Designing a minibinder against a peptidyl-prolyl isomerase

Our target is a eukaryotic peptidyl-prolyl cis-trans isomerase, an enzyme that speeds rotation about the peptide bond preceding proline. The site is broad, running from strands with exposed aromatic side chains to loops and short helices rich in serine, arginine and glutamine.

Here is the target: MADSAPLPSGWIAKTSKSHEGRTYYFNTVTGKSQWDAPTSAAVAPAGPATVRASHILVKHAGSRRPASWRADPITISKEEALEKLAGIRRAIVAGEADFAEVASKESDCSSARRGGDLGEFGRGQMQRPFEEATYALKVGELSGTVDTDSGVHIILRTA

And here is our 63-residue starting minibinder: MKTIIEKVINKNFYNITLYFKPFIKDGLKIVKLYAEDEDGGFYFVMEFIDEPDLKEYFINKFR

Every structure and binding effect here is computed rather than measured. Each candidate carries mutations in the best binder so far, which we call the working design.

We begin with Tyr43→Glu in strand 4 and Lys61→Leu in the helix. Benchmarked against the start, this candidate ranks lower for predicted binding. Tyr43 lies against the target's Gln125, Met126 and Gln127, and the backbone of Lys61 hydrogen-bonds to that same Gln125. The mutant cannot be placed reliably, and either change could be responsible.

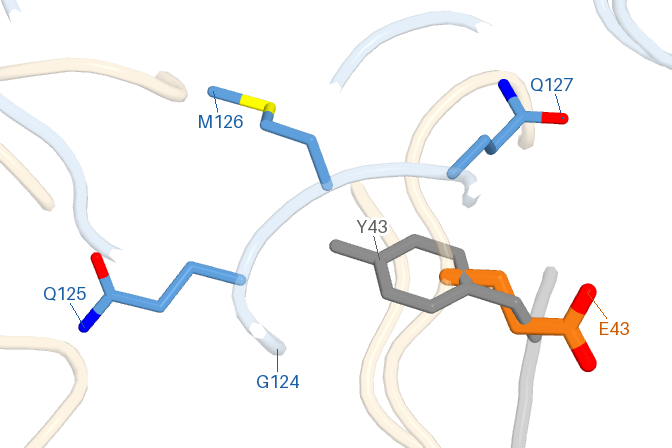
Tyr43→Glu overlaid on the earlier pose, with the old side chain gray, the new one orange and target residues Gly124 to Gln127 blue. In every panel, a dashed line is a polar contact in that particular model; only those that persist from model to model count as bonds in the text.

With Lys29→Arg in strand 3 and Lys61→Glu, predicted affinity goes sharply down. Both lysines hydrogen-bond through their backbones, to target His19 and Gln125 respectively. The replacements could in principle do likewise, and with no dependable new pose, the contacts leave this drop unexplained.

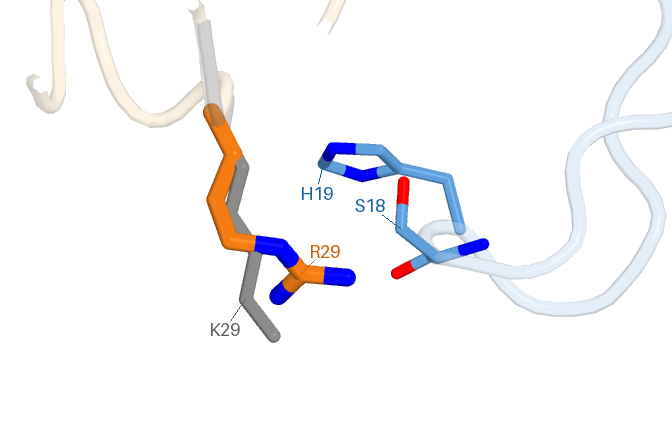
Lys29→Arg overlaid on the earlier pose, beside target Ser18 and His19.

Upon Tyr43→Val alone, the complex is predicted to form less readily. No clear binding arrangement emerges. Valine suits a strand, but it is probably too short to cover the target's Gln125 to Gln127 loop as a ring does.

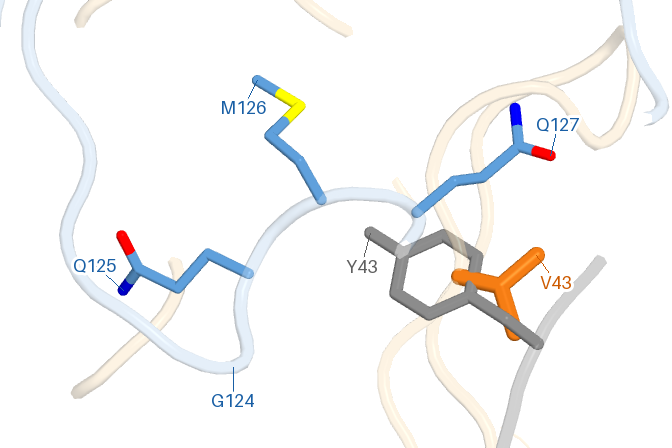
Tyr43→Val overlaid on the earlier pose, beside target Gly124 to Gln127.

Next come Val45→Leu in strand 4 and Glu51→His in the following loop. Against the working design, the pair ranks far lower for predicted binding. Val45 only grazes target Gly124, whereas Glu51 hydrogen-bonds to the target's Ser16, Ser18 and Lys17 backbone. Losing that network is the likelier cause, though the mutant gives us no trustworthy structure to check.

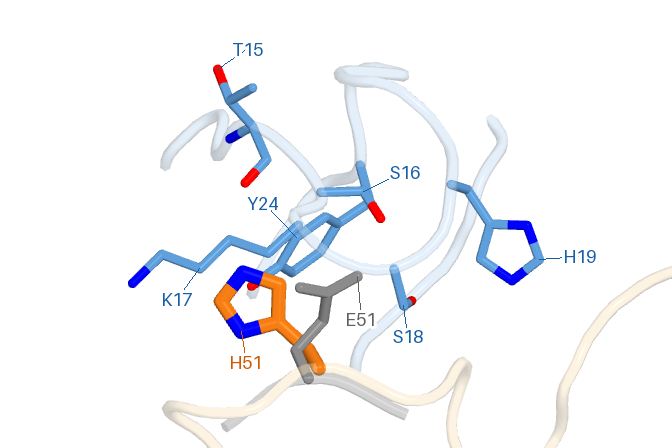
Glu51→His overlaid on the earlier pose, near target Ser16, Lys17, Ser18 and Tyr24.

For Lys29→Thr, predicted affinity goes up. Lysine rests against target His19 and makes a backbone hydrogen bond to it, while threonine hardly reaches it, so contacts do not explain the gain. Perhaps the branched threonine steadies its strand. We carry Thr29 forward.

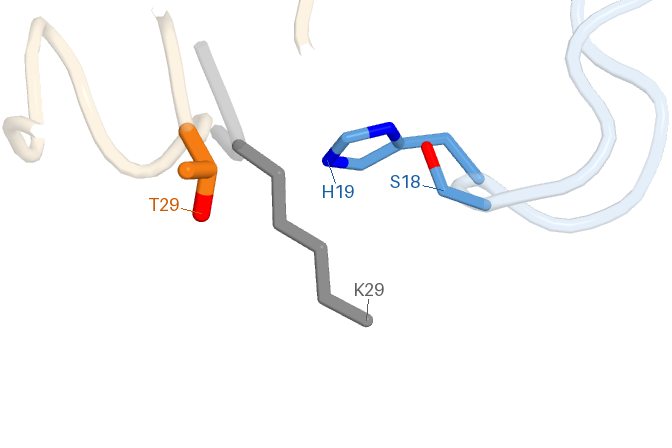
Lys29→Thr beside target Ser18 and His19.

Upon Glu38→Ser, in a binder loop, the modelled complex forms less readily. The backbone hydrogen bond to target Arg65 survives, but the side-chain bond to target Ser110 disappears. Serine presumably lacks the reach.

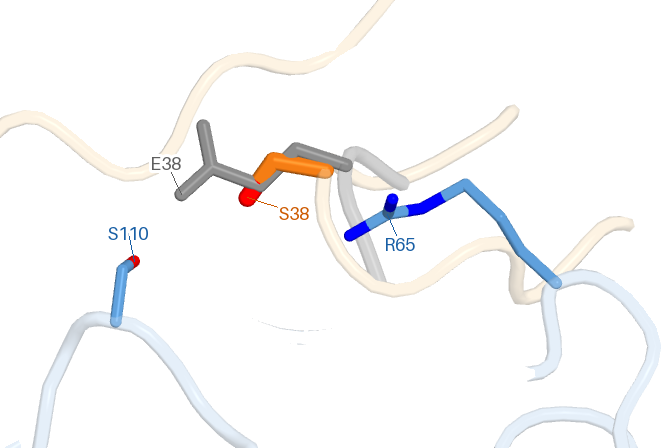
Glu38→Ser with target Arg65 and Ser110.

Now take Tyr14→Leu in strand 2 with Glu36→Ser in strand 3. Compared with the working design, this candidate ranks far lower for predicted binding. Tyr14 touches target Cys109, and Glu36 forms a salt bridge with target Arg64. Ring and charge go together, leaving no reliable pose, so we cannot divide the blame.

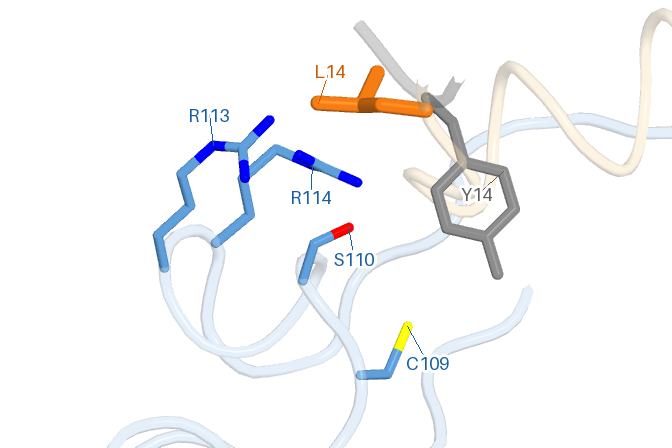
Tyr14→Leu overlaid on the earlier pose, near target Cys109, Ser110, Arg113 and Arg114.

With the loop mutation Asp39→Glu, expected affinity stays about flat. Both acids contact target Leu57, Lys59 and Cys109. The longer one adds salt bridges to target Lys59 and Arg65 and a hydrogen bond to the target's Ser110 backbone. The cost of ordering and desolvating a flexible side chain may cancel these additions. We keep Asp39.

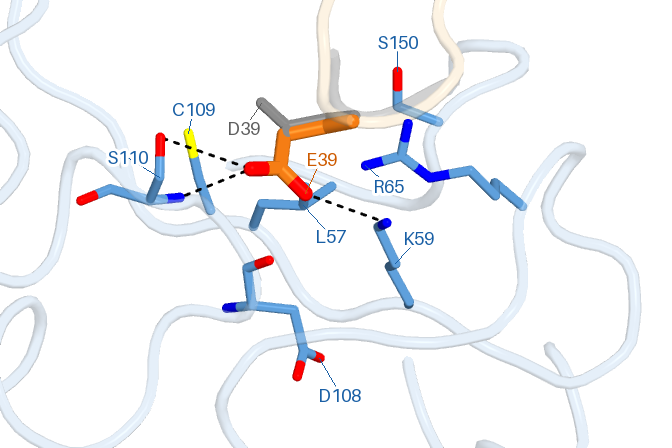
Asp39→Glu among target Leu57, Lys59, Arg65, Cys109 and Ser110.

Upon Tyr43→Glu with Tyr57→Leu in the helix, the complex is predicted to form far less readily. Tyr57 lies against target Phe26 and Gly31, while Tyr43 covers the target's Gln125 loop. No convincing pose remains, plausibly because two separate patches lose their aromatic partners at once.

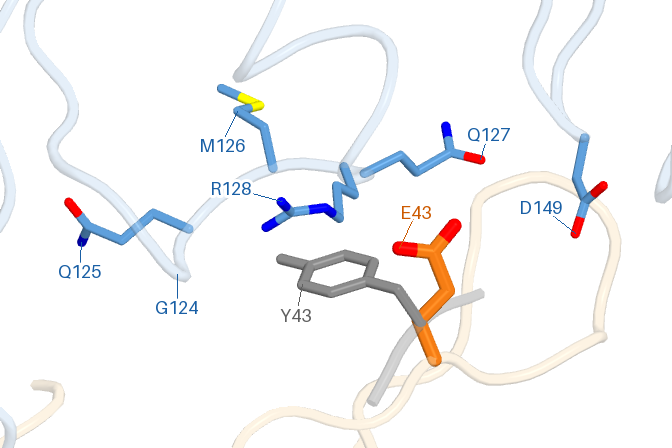
Tyr43→Glu overlaid on the earlier pose, near target Gly124 to Arg128 and Asp149.

Benchmarked against the working design, Glu51→Gln ranks far lower for predicted binding. The glutamate sits on target Tyr24 and accepts hydrogen bonds from the target's Ser16, Ser18 and Lys17 backbone. Glutamine has nearly the same shape, yet its complex is uncertain. We can infer that this cluster of donors prefers a charged carboxylate to a neutral amide.

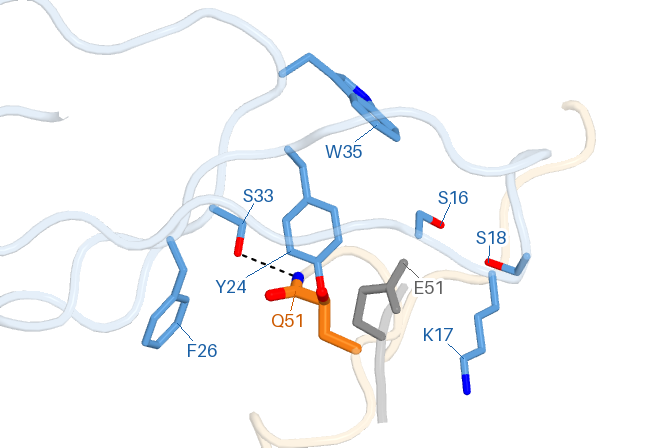
Glu51→Gln with target Ser16, Lys17, Ser18 and Tyr24.

For Phe13→Gly with Tyr14→Phe, both in strand 2, computed affinity rises. Position 13 gives up a backbone hydrogen bond to target Arg113 and keeps no lasting contact. The ring at 14, now without its hydroxyl, moves from target Cys109 to Ser111, Arg114 and Leu118. Binder Asn12 and Tyr43 also gain hydrogen bonds to the backbones of target Glu120 and Met126, respectively. The strand seems to resettle, though we cannot credit either mutation alone. Both join the working design.

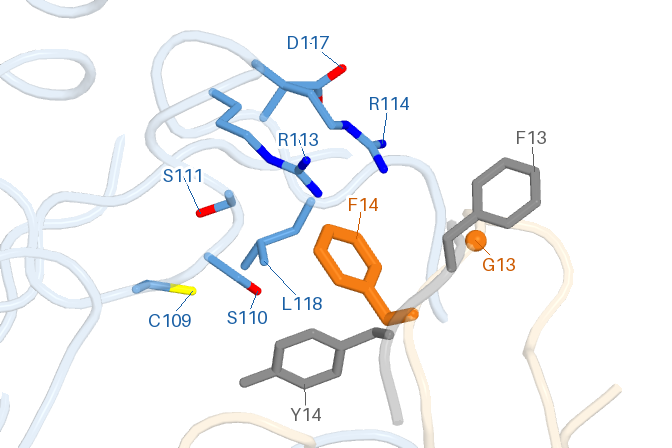
Phe13→Gly and Tyr14→Phe near target Cys109, Ser111, Arg113, Arg114 and Leu118.

Upon Phe58→Tyr and Phe62→Thr in the helix, the modelled complex forms much less readily. Phe58 meets target Gly31, and Phe62 leans on target Gln125. An added hydroxyl might crowd one contact, and a smaller side chain might vacate the other, but there is no secure pose to tell us.

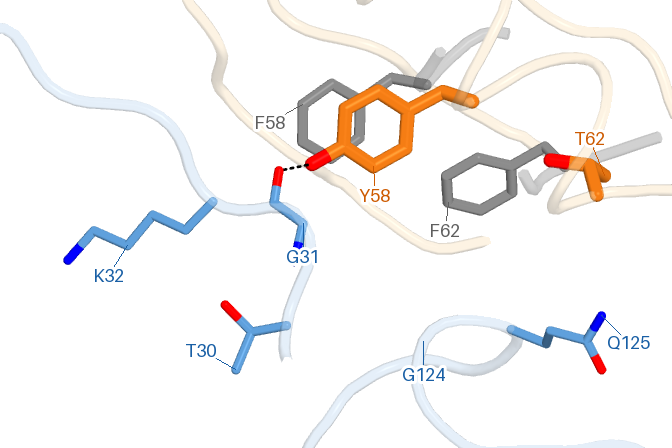
Phe58→Tyr and Phe62→Thr with target Thr30 to Lys32, Gly124 and Gln125.

Set against the working design, Ile30→Tyr in strand 3 with Tyr43→Phe ranks higher for predicted binding. Ile30 has no consistent partner, whereas Tyr30 both presses against and hydrogen-bonds to target Trp35. Phe43 loses the hydroxyl's bonds to the target backbone but still covers Gln125 to Gln127. That suggests the ring is what matters at 43, although neither mutation is tested alone. We carry both forward.

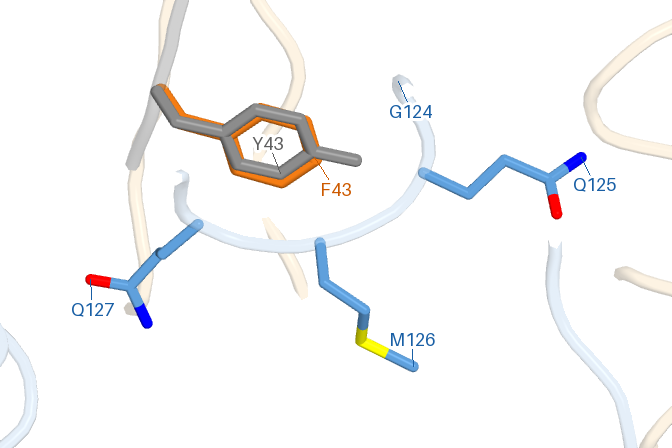
Tyr43→Phe beside target Gly124 to Gln127.

With Asn12→Ile in a loop and Phe58→Met, predicted affinity goes down. Asn12 hydrogen-bonds to target Arg114 and to the target backbone at Leu118 and Glu120, while isoleucine merely touches Leu118. Met58 lets go of target Gly31, which binder Met46 now contacts. Either loss could matter.

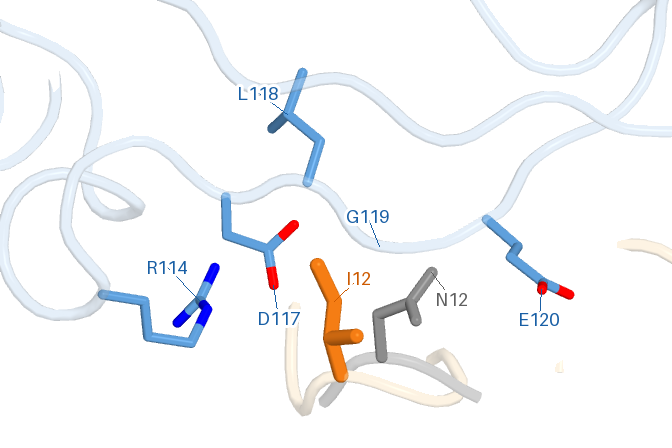
Asn12→Ile near target Arg114 and Asp117 to Glu120.

Upon Thr29→Lys with Glu51→Asp, the complex is expected to form about as readily. Position 29 keeps its backbone bond to target His19. The shorter acid loses target Ser16 and Ser18, holds the target's Lys17 backbone, and takes over a hydrogen bond to target Tyr24 from binder Asp53. This fits a need for negative charge at 51, though the two mutations could mask each other. The working design stays as it is.

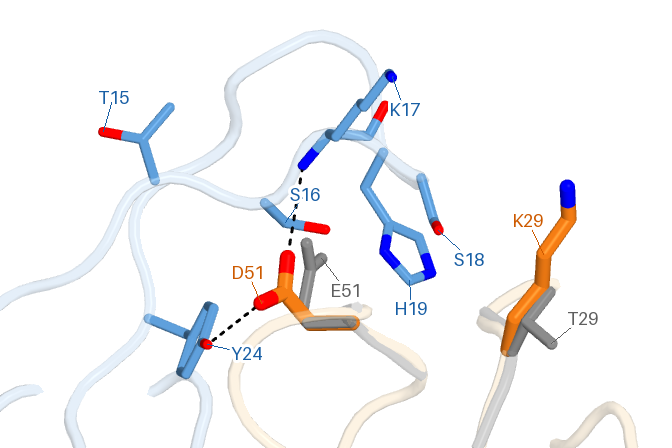
Glu51→Asp and Thr29→Lys with target Thr15 to His19 and Tyr24.

Compared with the working design, Val45→Arg ranks lower for predicted binding. Where valine just brushes target Gly124, arginine makes a salt bridge with target Asp149. But binder Glu38 and Asp39 lose hydrogen bonds to target Ser110, while binder Asp37 gains one. The new ion pair apparently comes at the price of disturbing this acidic loop.

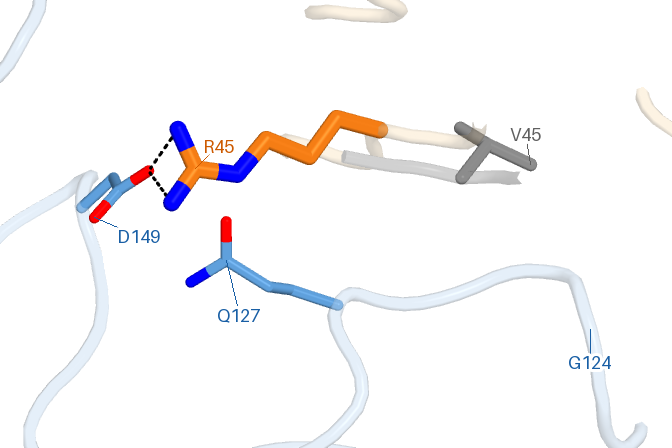
Val45→Arg with target Gly124, Gln127 and Asp149.

The best design overall therefore carries Phe13→Gly, Tyr14→Phe, Lys29→Thr, Ile30→Tyr and Tyr43→Phe. It ranks far above the start for predicted binding, and its interface is modelled with confidence.

Here is its sequence: MKTIIEKVINKNGFNITLYFKPFIKDGLTYVKLYAEDEDGGFFFVMEFIDEPDLKEYFINKFR

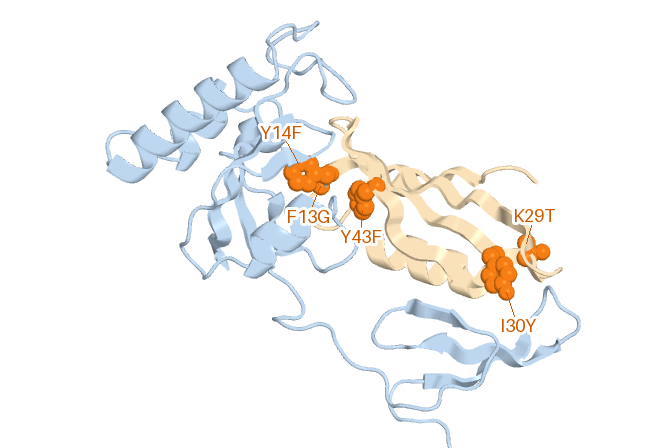
The whole final complex, with the target pale blue, the binder pale orange and side chains that differ from the start as orange spheres.

So what does this target want? The predictions favor aromatic rings spread across the binder: Phe14 against target Arg114 and Leu118, Tyr30 against target Trp35, Phe43 over the target's Gln125 loop, and Tyr57, Phe58 and Phe62 along the binder's helix. Most of that evidence comes from paired mutations, and Phe14 arrives together with Gly13. They also favor threonine at binder position 29, a carboxylate at 51 facing the target's Lys17 loop, acids at 36, 38 and 39 near target Arg64 and Ser110, and a hydrogen-bonding asparagine at 12.

The predictions argue against neutralizing binder position 51, shortening 38, or trading the rings that face the target for smaller or charged side chains. They also give us no reason to chase extra salt bridges, which bring no predicted gain at 39 and accompany a loss at 45.